Biochemist: The target is a DUF429 domain-containing protein from Hyphomicrobiales: MIFLGFDPGGAKGFGCCALGPSSISVTTKSSVAEALQWAITQSGDEPPFAAGIDTLLHWSDGPSGWRHADNFLKIAYPDAISSVMSPNSLFGAMAVGGVGLAIRLRRRWPDIVLTETHPKVLFHALRGARYTKTDIPLAFEWFMTRTKLSACEIRNEHELDALISAWAAREGILNNWRDLCEPSSPDMIFPAGPVCYFWPEVREEPGDPNE

The starting nanobody, numbered sequentially, is: QVQLVESGGGLVQPGGSLRLSCAASGSGFTVLLRGWYRQAPGKQRELVAHIDKYDSTYYADSVKGRFTISRDNAKNTVYLQMNSLKPEDTAVYYCNELYYPPDAEYPGIPGLTRSWGQGTQVTVSS

This is the structural model for those sequences.
Amino acid sequence: MIFLGFDPGGAKGFGCCALGPSSISVTTKSSVAEALQWAITQSGDEPPFAAGIDTLLHWSDGPSGWRHADNFLKIAYPDAISSVMSPNSLFGAMAVGGVGLAIRLRRRWPDIVLTETHPKVLFHALRGARYTKTDIPLAFEWFMTRTKLSACEIRNEHELDALISAWAAREGILNNWRDLCEPSSPDMIFPAGPVCYFWPEVREEPGDPNE
Amino acid sequence: QVQLVESGGGLVQPGGSLRLSCAASGSGFTVLLRGWYRQAPGKQRELVAHIDKYDSTYYADSVKGRFTISRDNAKNTVYLQMNSLKPEDTAVYYCNELYYPPDAEYPGIPGLTRSWGQGTQVTVSS
Repeated sequence: MIFLGFDPGGAKGFGCCALGPSSISVTTKSSVAEALQWAITQSGDEPPFAAGIDTLLHWSDGPSGWRHADNFLKIAYPDAISSVMSPNSLFGAMAVGGVGLAIRLRRRWPDIVLTETHPKVLFHALRGARYTKTDIPLAFEWFMTRTKLSACEIRNEHELDALISAWAAREGILNNWRDLCEPSSPDMIFPAGPVCYFWPEVREEPGDPNE
Repeated sequence: QVQLVESGGGLVQPGGSLRLSCAASGSGFTVLLRGWYRQAPGKQRELVAHIDKYDSTYYADSVKGRFTISRDNAKNTVYLQMNSLKPEDTAVYYCNELYYPPDAEYPGIPGLTRSWGQGTQVTVSS
């Protein structure tokens, strides 16, 4: 199974990852169209099972404007609160690019599972500290050691964010991570259609499979 | 909604074999992934094996080469053939199915959904 990861951005800032069964490919692209074409090439004959996308893929029109996923992350990770952005402070071009990518992925592969990701907060949840641009090589080494992923190289933060996003999509499927979009509510808006927000359990005794 | 019923568990000696079955009920679902998880007492639930709709398979390292997942679409059933069983394979085995419900169209679609079986006990003991 192939798992994709993306960190949508502008020119020279579009991180892409393809997580295969025995190999990892990472690249930086400049647009949604280039990222999609690269993902098609990496996937070959078998559709990718899921993609993790590092952007706001769903909205809330509730009174506060905060998504309950955002509130969960703020409560669970108070030391990372400044990384959890309000949907109302969204950068329009990056949000449009990420939603545009989600639409194109679903058109190309109708059964693809899409999940929103938050690589910085997820990394904090795993290590106990976030990463910044100045510690990317150490953060990458730590992440690869912690996850035991196949060897790969990254060149920048966008590629690391895409790698963590692909990993989150894979782990969310394989390890039955919770979905921060559940339970559904009437104030949830999905501009690209239904998406998940896979998140690992906070370190508790495991639930059982019937919960 | 999908209901899952496991069968084929039991007591077996080390080196023995068992075949688990998981029958699914329901229609109109787009099934993406079917698999087996297990949980030993006092441990977290772990993935054992899965098969997707393209017959792509995955196995945990602890079972690779000993266990085989397969499906029969006509019977809407998934199987786990367990060979060369070890005492550390002792657990409750749960069937899992990942799917989109019928009429899953935006807006108002029920999202990606999981169903679990009730579990079947496998005990490997001399």

Structural biologist: All the structures and outcomes here are computed predictions, judged at the interface, rather than measurements.

Biochemist: What happens with Leu98Pro and Tyr106Phe in the binder's CDR3?

Structural biologist: Leu98 rests against the target's Phe49 and Ile173, and Tyr106 against its Gly193 and Pro194. The variant scores far below the start, with no reliable placement on the target. Proline may distort the backbone, but the two changes cannot be separated.

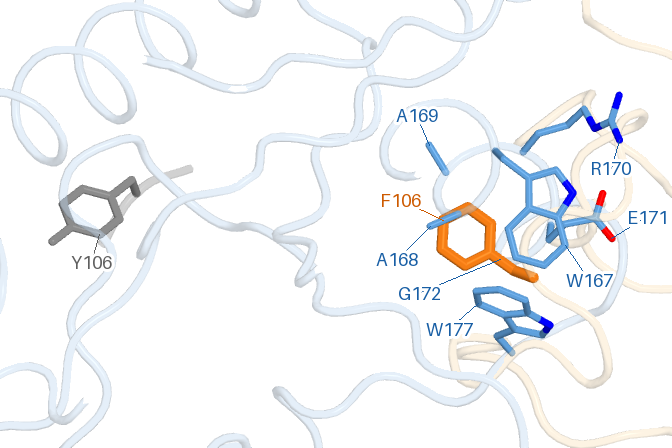
Tyr106Phe, overlaid on the earlier pose near target Trp167 through Gly172, with the old side chain gray, the new one orange and the target blue. Throughout, dashed lines are the polar contacts of just the one model drawn; the description keeps to bonds found in a majority of the models.

Biochemist: And Leu33His, in CDR1?

Structural biologist: Leu33 lies against target Phe49. The modelled interface deteriorates sharply, and no convincing pose emerges. A polar ring probably suits this hydrophobic spot poorly.

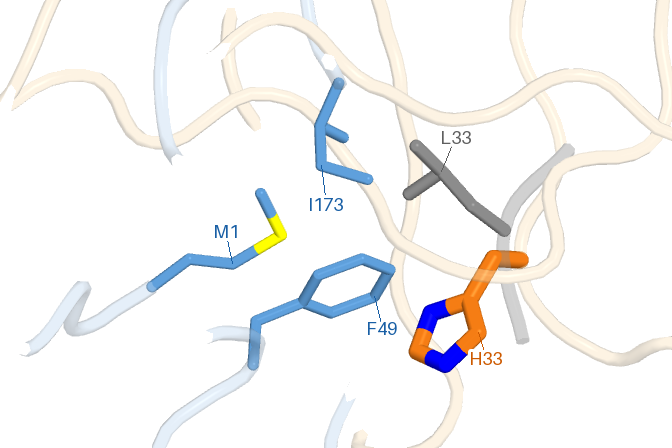
Leu33His, overlaid on the earlier pose beside target Met1, Phe49 and Ile173.

Biochemist: What about Ser56Ala with Arg114His?

Structural biologist: Ser56 in CDR2 grazes the target's Met1 and Glu46, while Arg114 in CDR3 hydrogen-bonds to its Asn176 and Ile173 backbone. This scores far below the start and docks unreliably. Histidine may be too short for those bonds, though Ala56 could contribute.

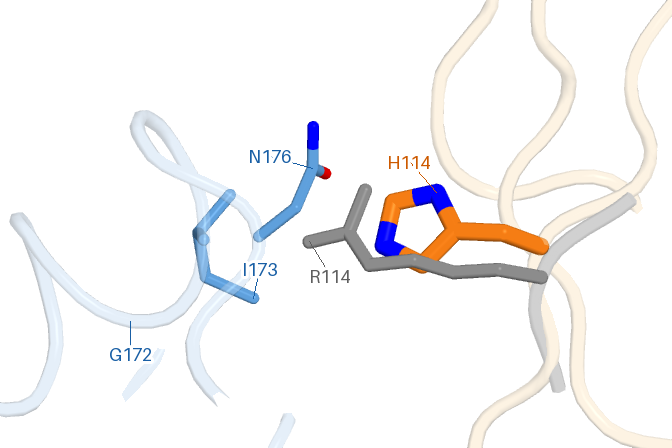
Arg114His near target Gly172, Ile173 and Asn176.

Biochemist: How does Gly111Lys fare?

Structural biologist: This CDR3 glycine has no lasting contact with the target. The change is predicted to boost binding, and the variant becomes the incumbent. Lysine forms a salt bridge with target Glu182, which apparently outweighs binder Tyr106 losing touch with Gly193.

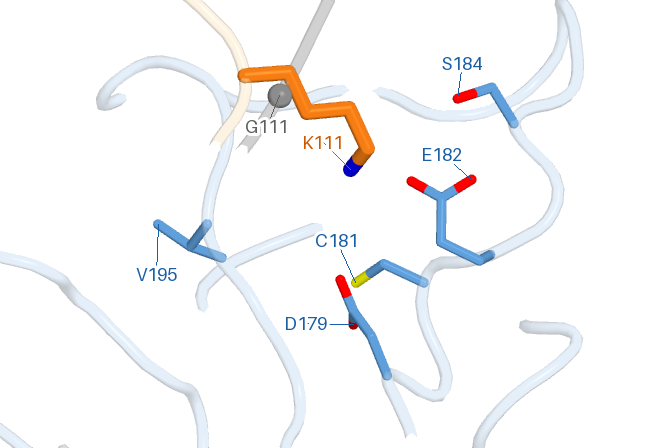
Gly111Lys near target Asp179, Glu182 and Ser184.

Biochemist: And Ser56Trp with Arg114Leu?

Structural biologist: Ser56 only skims the target, whereas Arg114 supplies those hydrogen bonds. The pair scores below the incumbent. Trp56 settles against target Glu46 and Leu114 still touches Asn176, but leucine's side chain cannot hydrogen-bond, a likely cost.

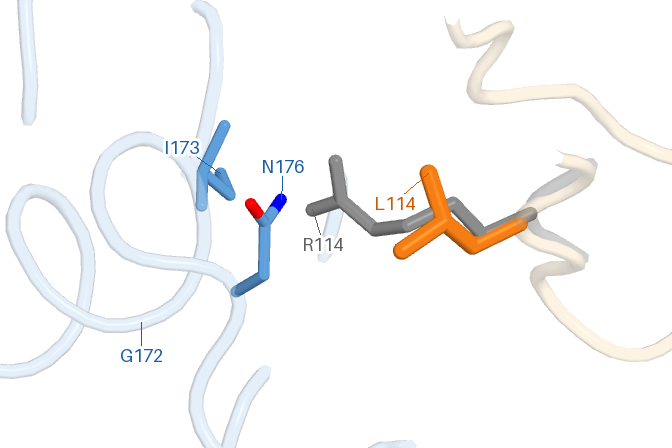
Arg114Leu near target Gly172, Ile173 and Asn176.

Biochemist: What do Tyr58Glu and Ile109Tyr do?

Structural biologist: Tyr58 in CDR2 leans on target Leu174, and Ile109 in CDR3 on Gly193 and Pro194. The modelled interface improves, so both changes carry forward. Glu58 just brushes the target's Met1 and Pro21, while Tyr109 keeps the isoleucine's partners and adds target Arg106. The broader ring may help, but either change could be responsible.

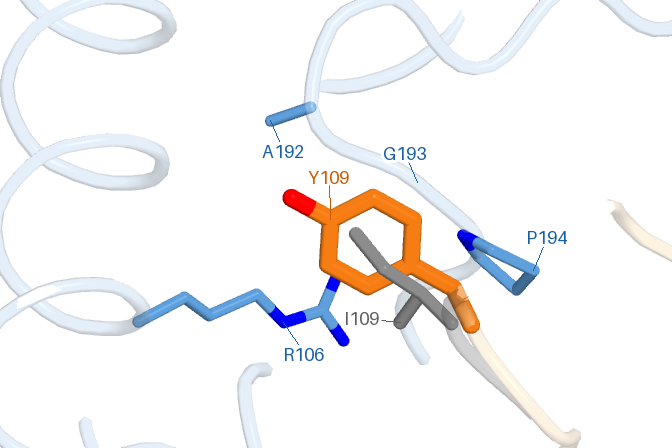
Ile109Tyr beside target Arg106, Gly193 and Pro194.

Biochemist: What about Leu33Asp?

Structural biologist: Leu33 now touches both Met1 and Phe49 on the target. The change is predicted to diminish binding greatly, leaving no dependable pose. Burying a charge among hydrophobic groups is probably costly.

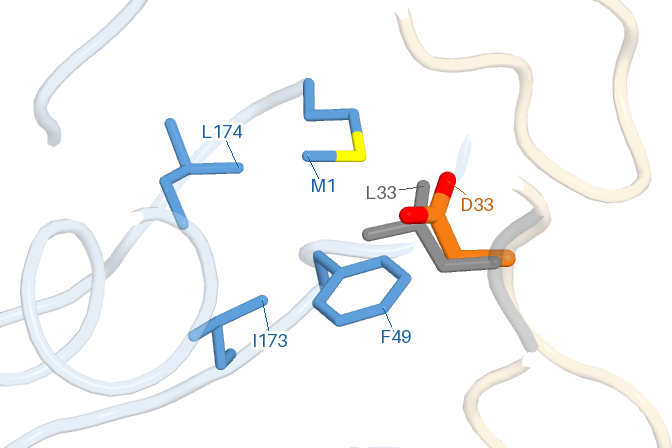
Leu33Asp, overlaid on the earlier pose near target Met1, Phe49, Ile173 and Leu174.

Biochemist: And Tyr54Phe with Tyr100Trp?

Structural biologist: Tyr54 in CDR2 covers target Glu46 and Pro47. Tyr100 in CDR3 lies against target Asp111 and bonds to the Ile112 backbone. The variant scores about level, so the incumbent stays. Phe54 keeps the same partners, suggesting the hydroxyl is dispensable. Trp100 bonds to the Asp111 backbone instead and reaches Val113 and Pro194, without net benefit.

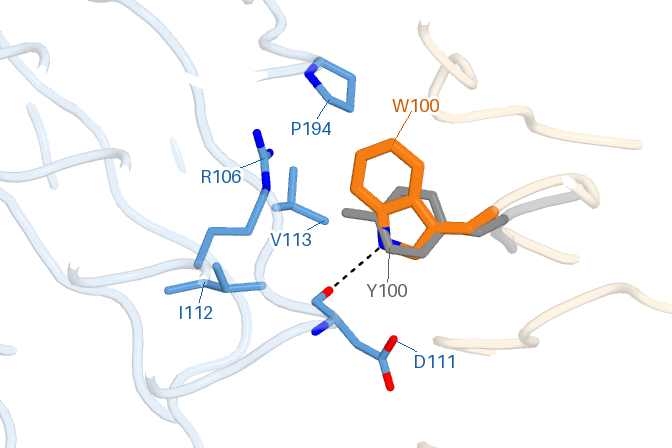
Tyr100Trp among target Asp111, Ile112, Val113 and Pro194.

Biochemist: How about Tyr109Thr with Leu112Arg?

Structural biologist: Tyr109 contacts the target's Arg106, Gly193 and Pro194, and Leu112 in CDR3 its Val113 and Cys196. The modelled interface deteriorates badly. Thr109 hardly reaches Pro194, and binder Leu98 loses target Ile173. Arg112 retains the leucine's partners and adds Phe198, but brings charge to a nonpolar patch. Both changes may hurt.

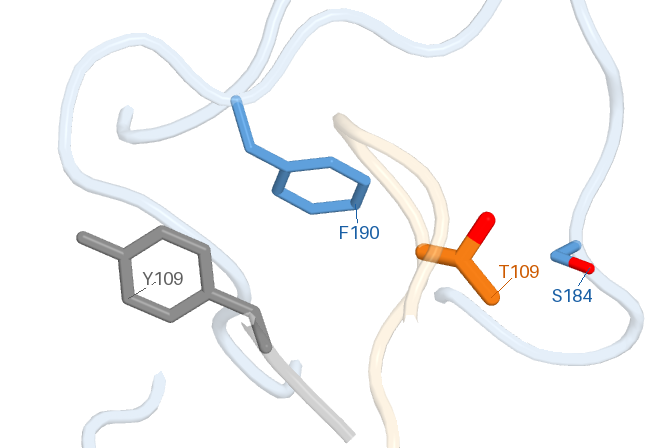
Tyr109Thr near target Ser184 and Phe190, with the old binder overlaid on the new pose.

Biochemist: And Leu33Arg with Leu98Val?

Structural biologist: Both leucines touch target Phe49, with Leu33 also meeting Met1 and Leu98 meeting Ile173. Together the changes score far below the incumbent. Arg33 lies among Met1, Phe49 and Ile173, while the shorter Val98 has no stable contact. Charge at 33 and lost reach at 98 are both plausible causes.

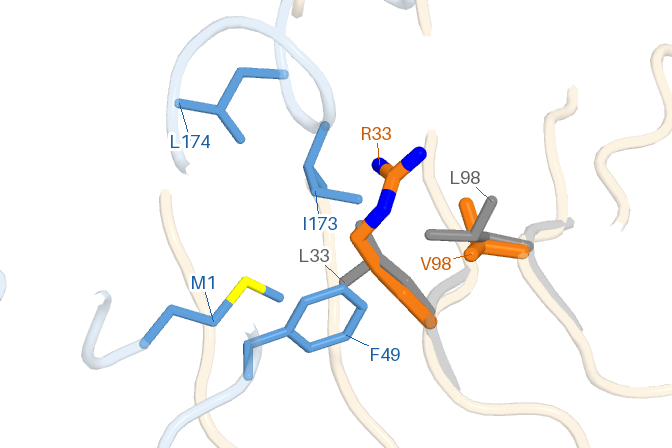
Leu33Arg and Leu98Val around target Met1, Phe49, Ile173 and Leu174.

Biochemist: What comes of Tyr109Asp with Lys111Tyr?

Structural biologist: Tyr109 covers the target's Pro194 region, and Lys111 pairs with its Glu182. These changes are predicted to diminish binding. Asp109 merely grazes Ser184 and Pro194, and Tyr111 touches Pro194 but gives up the salt bridge. Either loss could explain it.

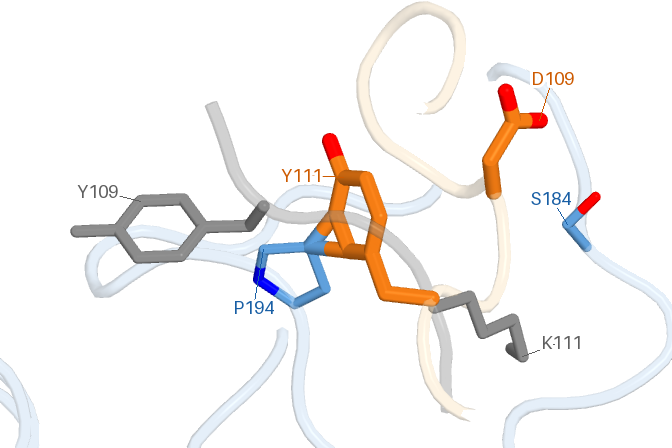
Tyr109Asp and Lys111Tyr near target Ser184 and Pro194, with the old binder overlaid on the new pose.

Biochemist: And Tyr109Asp paired with Leu32Tyr?

Structural biologist: Leu32 in CDR1 sits against target Phe49 and Asp111, with Tyr109 over Pro194 as before. The variant scores far below the incumbent and has no trustworthy pose. Tyrosine may crowd position 32, though Asp109 clouds the attribution.

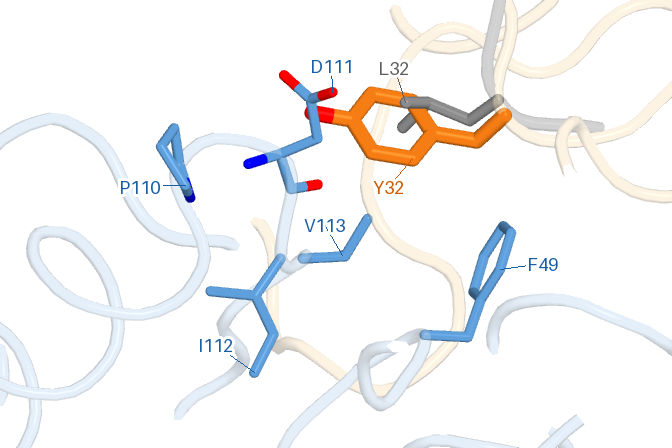
Leu32Tyr, overlaid on the earlier pose near target Phe49, Pro110 and Asp111.

Biochemist: What about Leu98Lys with Tyr106Gln?

Structural biologist: Leu98 touches target Phe49 and Ile173, and Tyr106 now rests on Phe190 and Pro194. The modelled interface is essentially unchanged in quality, and the incumbent stands. Gln106 loses steady contact. Lys98 still lies along Ile173 and hydrogen-bonds to its backbone and to Asn176, so a long chain with a polar tip seems acceptable here.

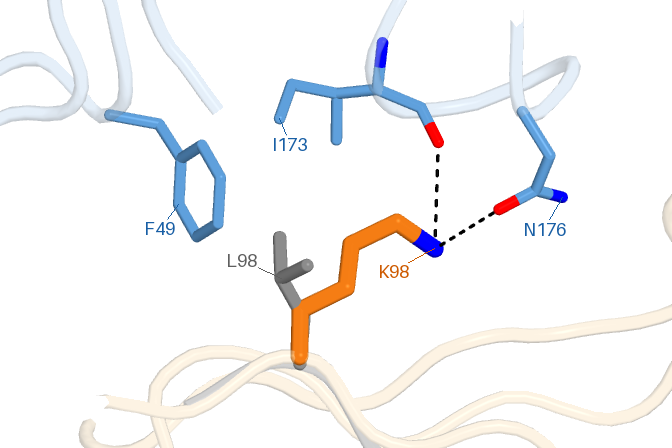
Leu98Lys beside target Phe49, Ile173 and Asn176.

Biochemist: And Tyr100Glu with Tyr109Ile?

Structural biologist: Tyr100 engages the target's Asp111 and Ile112, and Tyr109 its Arg106, Gly193 and Pro194. The modelled interface deteriorates. Ile109 keeps Arg106 and Pro194, but Glu100 loses the backbone bond and sits near the negative Asp111. Repulsion is a likely contributor.

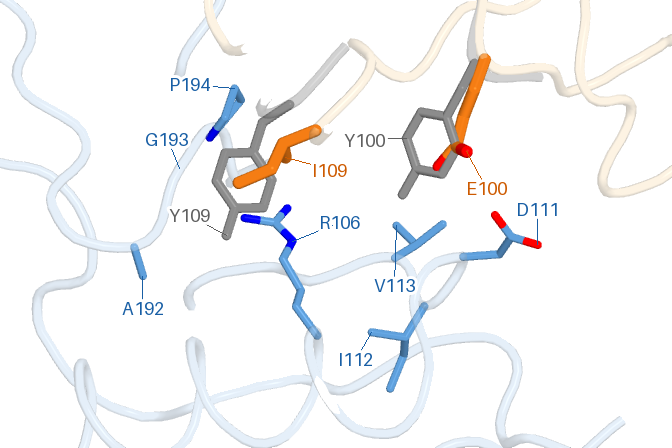
Tyr109Ile and Tyr100Glu near target Arg106, Asp111, Ile112 and Pro194.

Biochemist: How does Tyr109Val do alone?

Structural biologist: The tyrosine spans target Arg106, Gly193 and Pro194. Predicted binding holds roughly steady, and the incumbent remains. Valine keeps Gly193 and Pro194 and trades Arg106 for Pro183 and Phe190. Nonpolar contact apparently suffices without a ring.

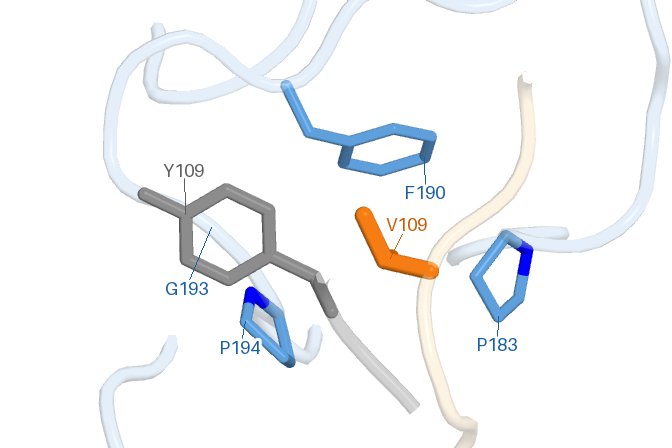
Tyr109Val near target Pro183, Phe190, Gly193 and Pro194, with the old binder overlaid on the new pose.

Biochemist: And Asp52Asn with Pro110Arg?

Structural biologist: Asp52 in CDR2 touches target Met1 and lies near the like-charged Glu46. The binder's Pro110, in CDR3, has no consistent partner. The variant scores above the incumbent and replaces it. Asn52 hydrogen-bonds to Glu46, as Ser56 now does too. Arg110 forms a salt bridge with target Asp111 and bonds to the backbone of the target's own Pro110. Relieved repulsion and new charge pairing may both help.

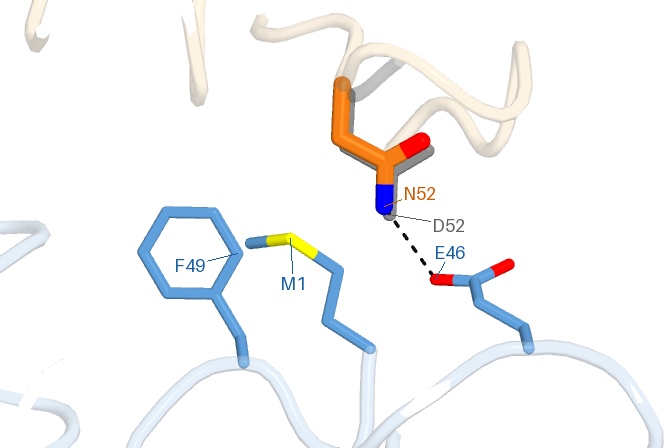
Asp52Asn beside target Met1, Glu46 and Phe49.

Biochemist: Which design comes out best overall?

Structural biologist: That one, carrying Asp52Asn, Tyr58Glu, Ile109Tyr, Pro110Arg and Gly111Lys. It scores far above the start, with a confidently modelled interface. Its sequence is: QVQLVESGGGLVQPGGSLRLSCAASGSGFTVLLRGWYRQAPGKQRELVAHINKYDSTEYADSVKGRFTISRDNAKNTVYLQMNSLKPEDTAVYYCNELYYPPDAEYPGYRKLTRSWGQGTQVTVSS

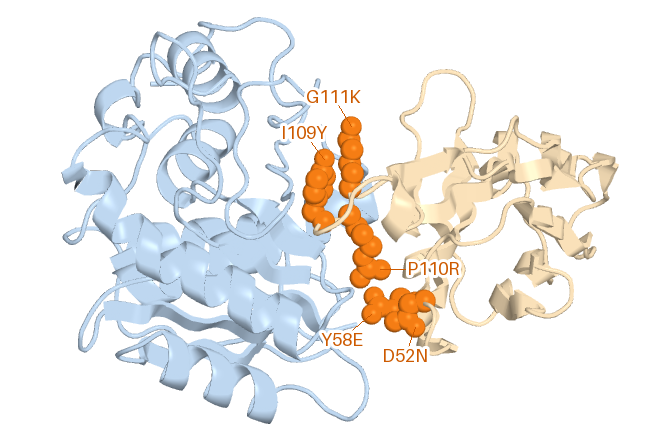
The final complex, with the target pale blue, the binder pale orange and the side chains differing from the start as orange spheres.

Biochemist: So what does this target want from a binder?

Structural biologist: The predictions favor a hydrophobic center bordered by complementary polar groups. Binder Leu32, Leu33 and Leu98 gather around target Phe49, and Leu112 covers Val113 and Cys196. Framework Tyr37, Leu47 and Trp116 meet the target's Leu174 and Asn176. An aromatic residue suits binder position 100, and tyrosine or valine suits 109.

Around that center, they favor positive side chains at binder positions 53 and 110 facing target Asp111, and at 111 facing Glu182. Neutral hydrogen-bonding residues at 52 and 56 suit target Glu46, and Arg114 suits Asn176 and the Ile173 backbone.

The clearest thing to avoid is a polar or charged replacement for Leu33. With less certainty, since the changes come in pairs, the predictions also disfavor bulk at 32, proline or valine at 98, small polar residues at 109, arginine at 112, losing Arg114, and acidic side chains facing the target's Glu46 or Asp111.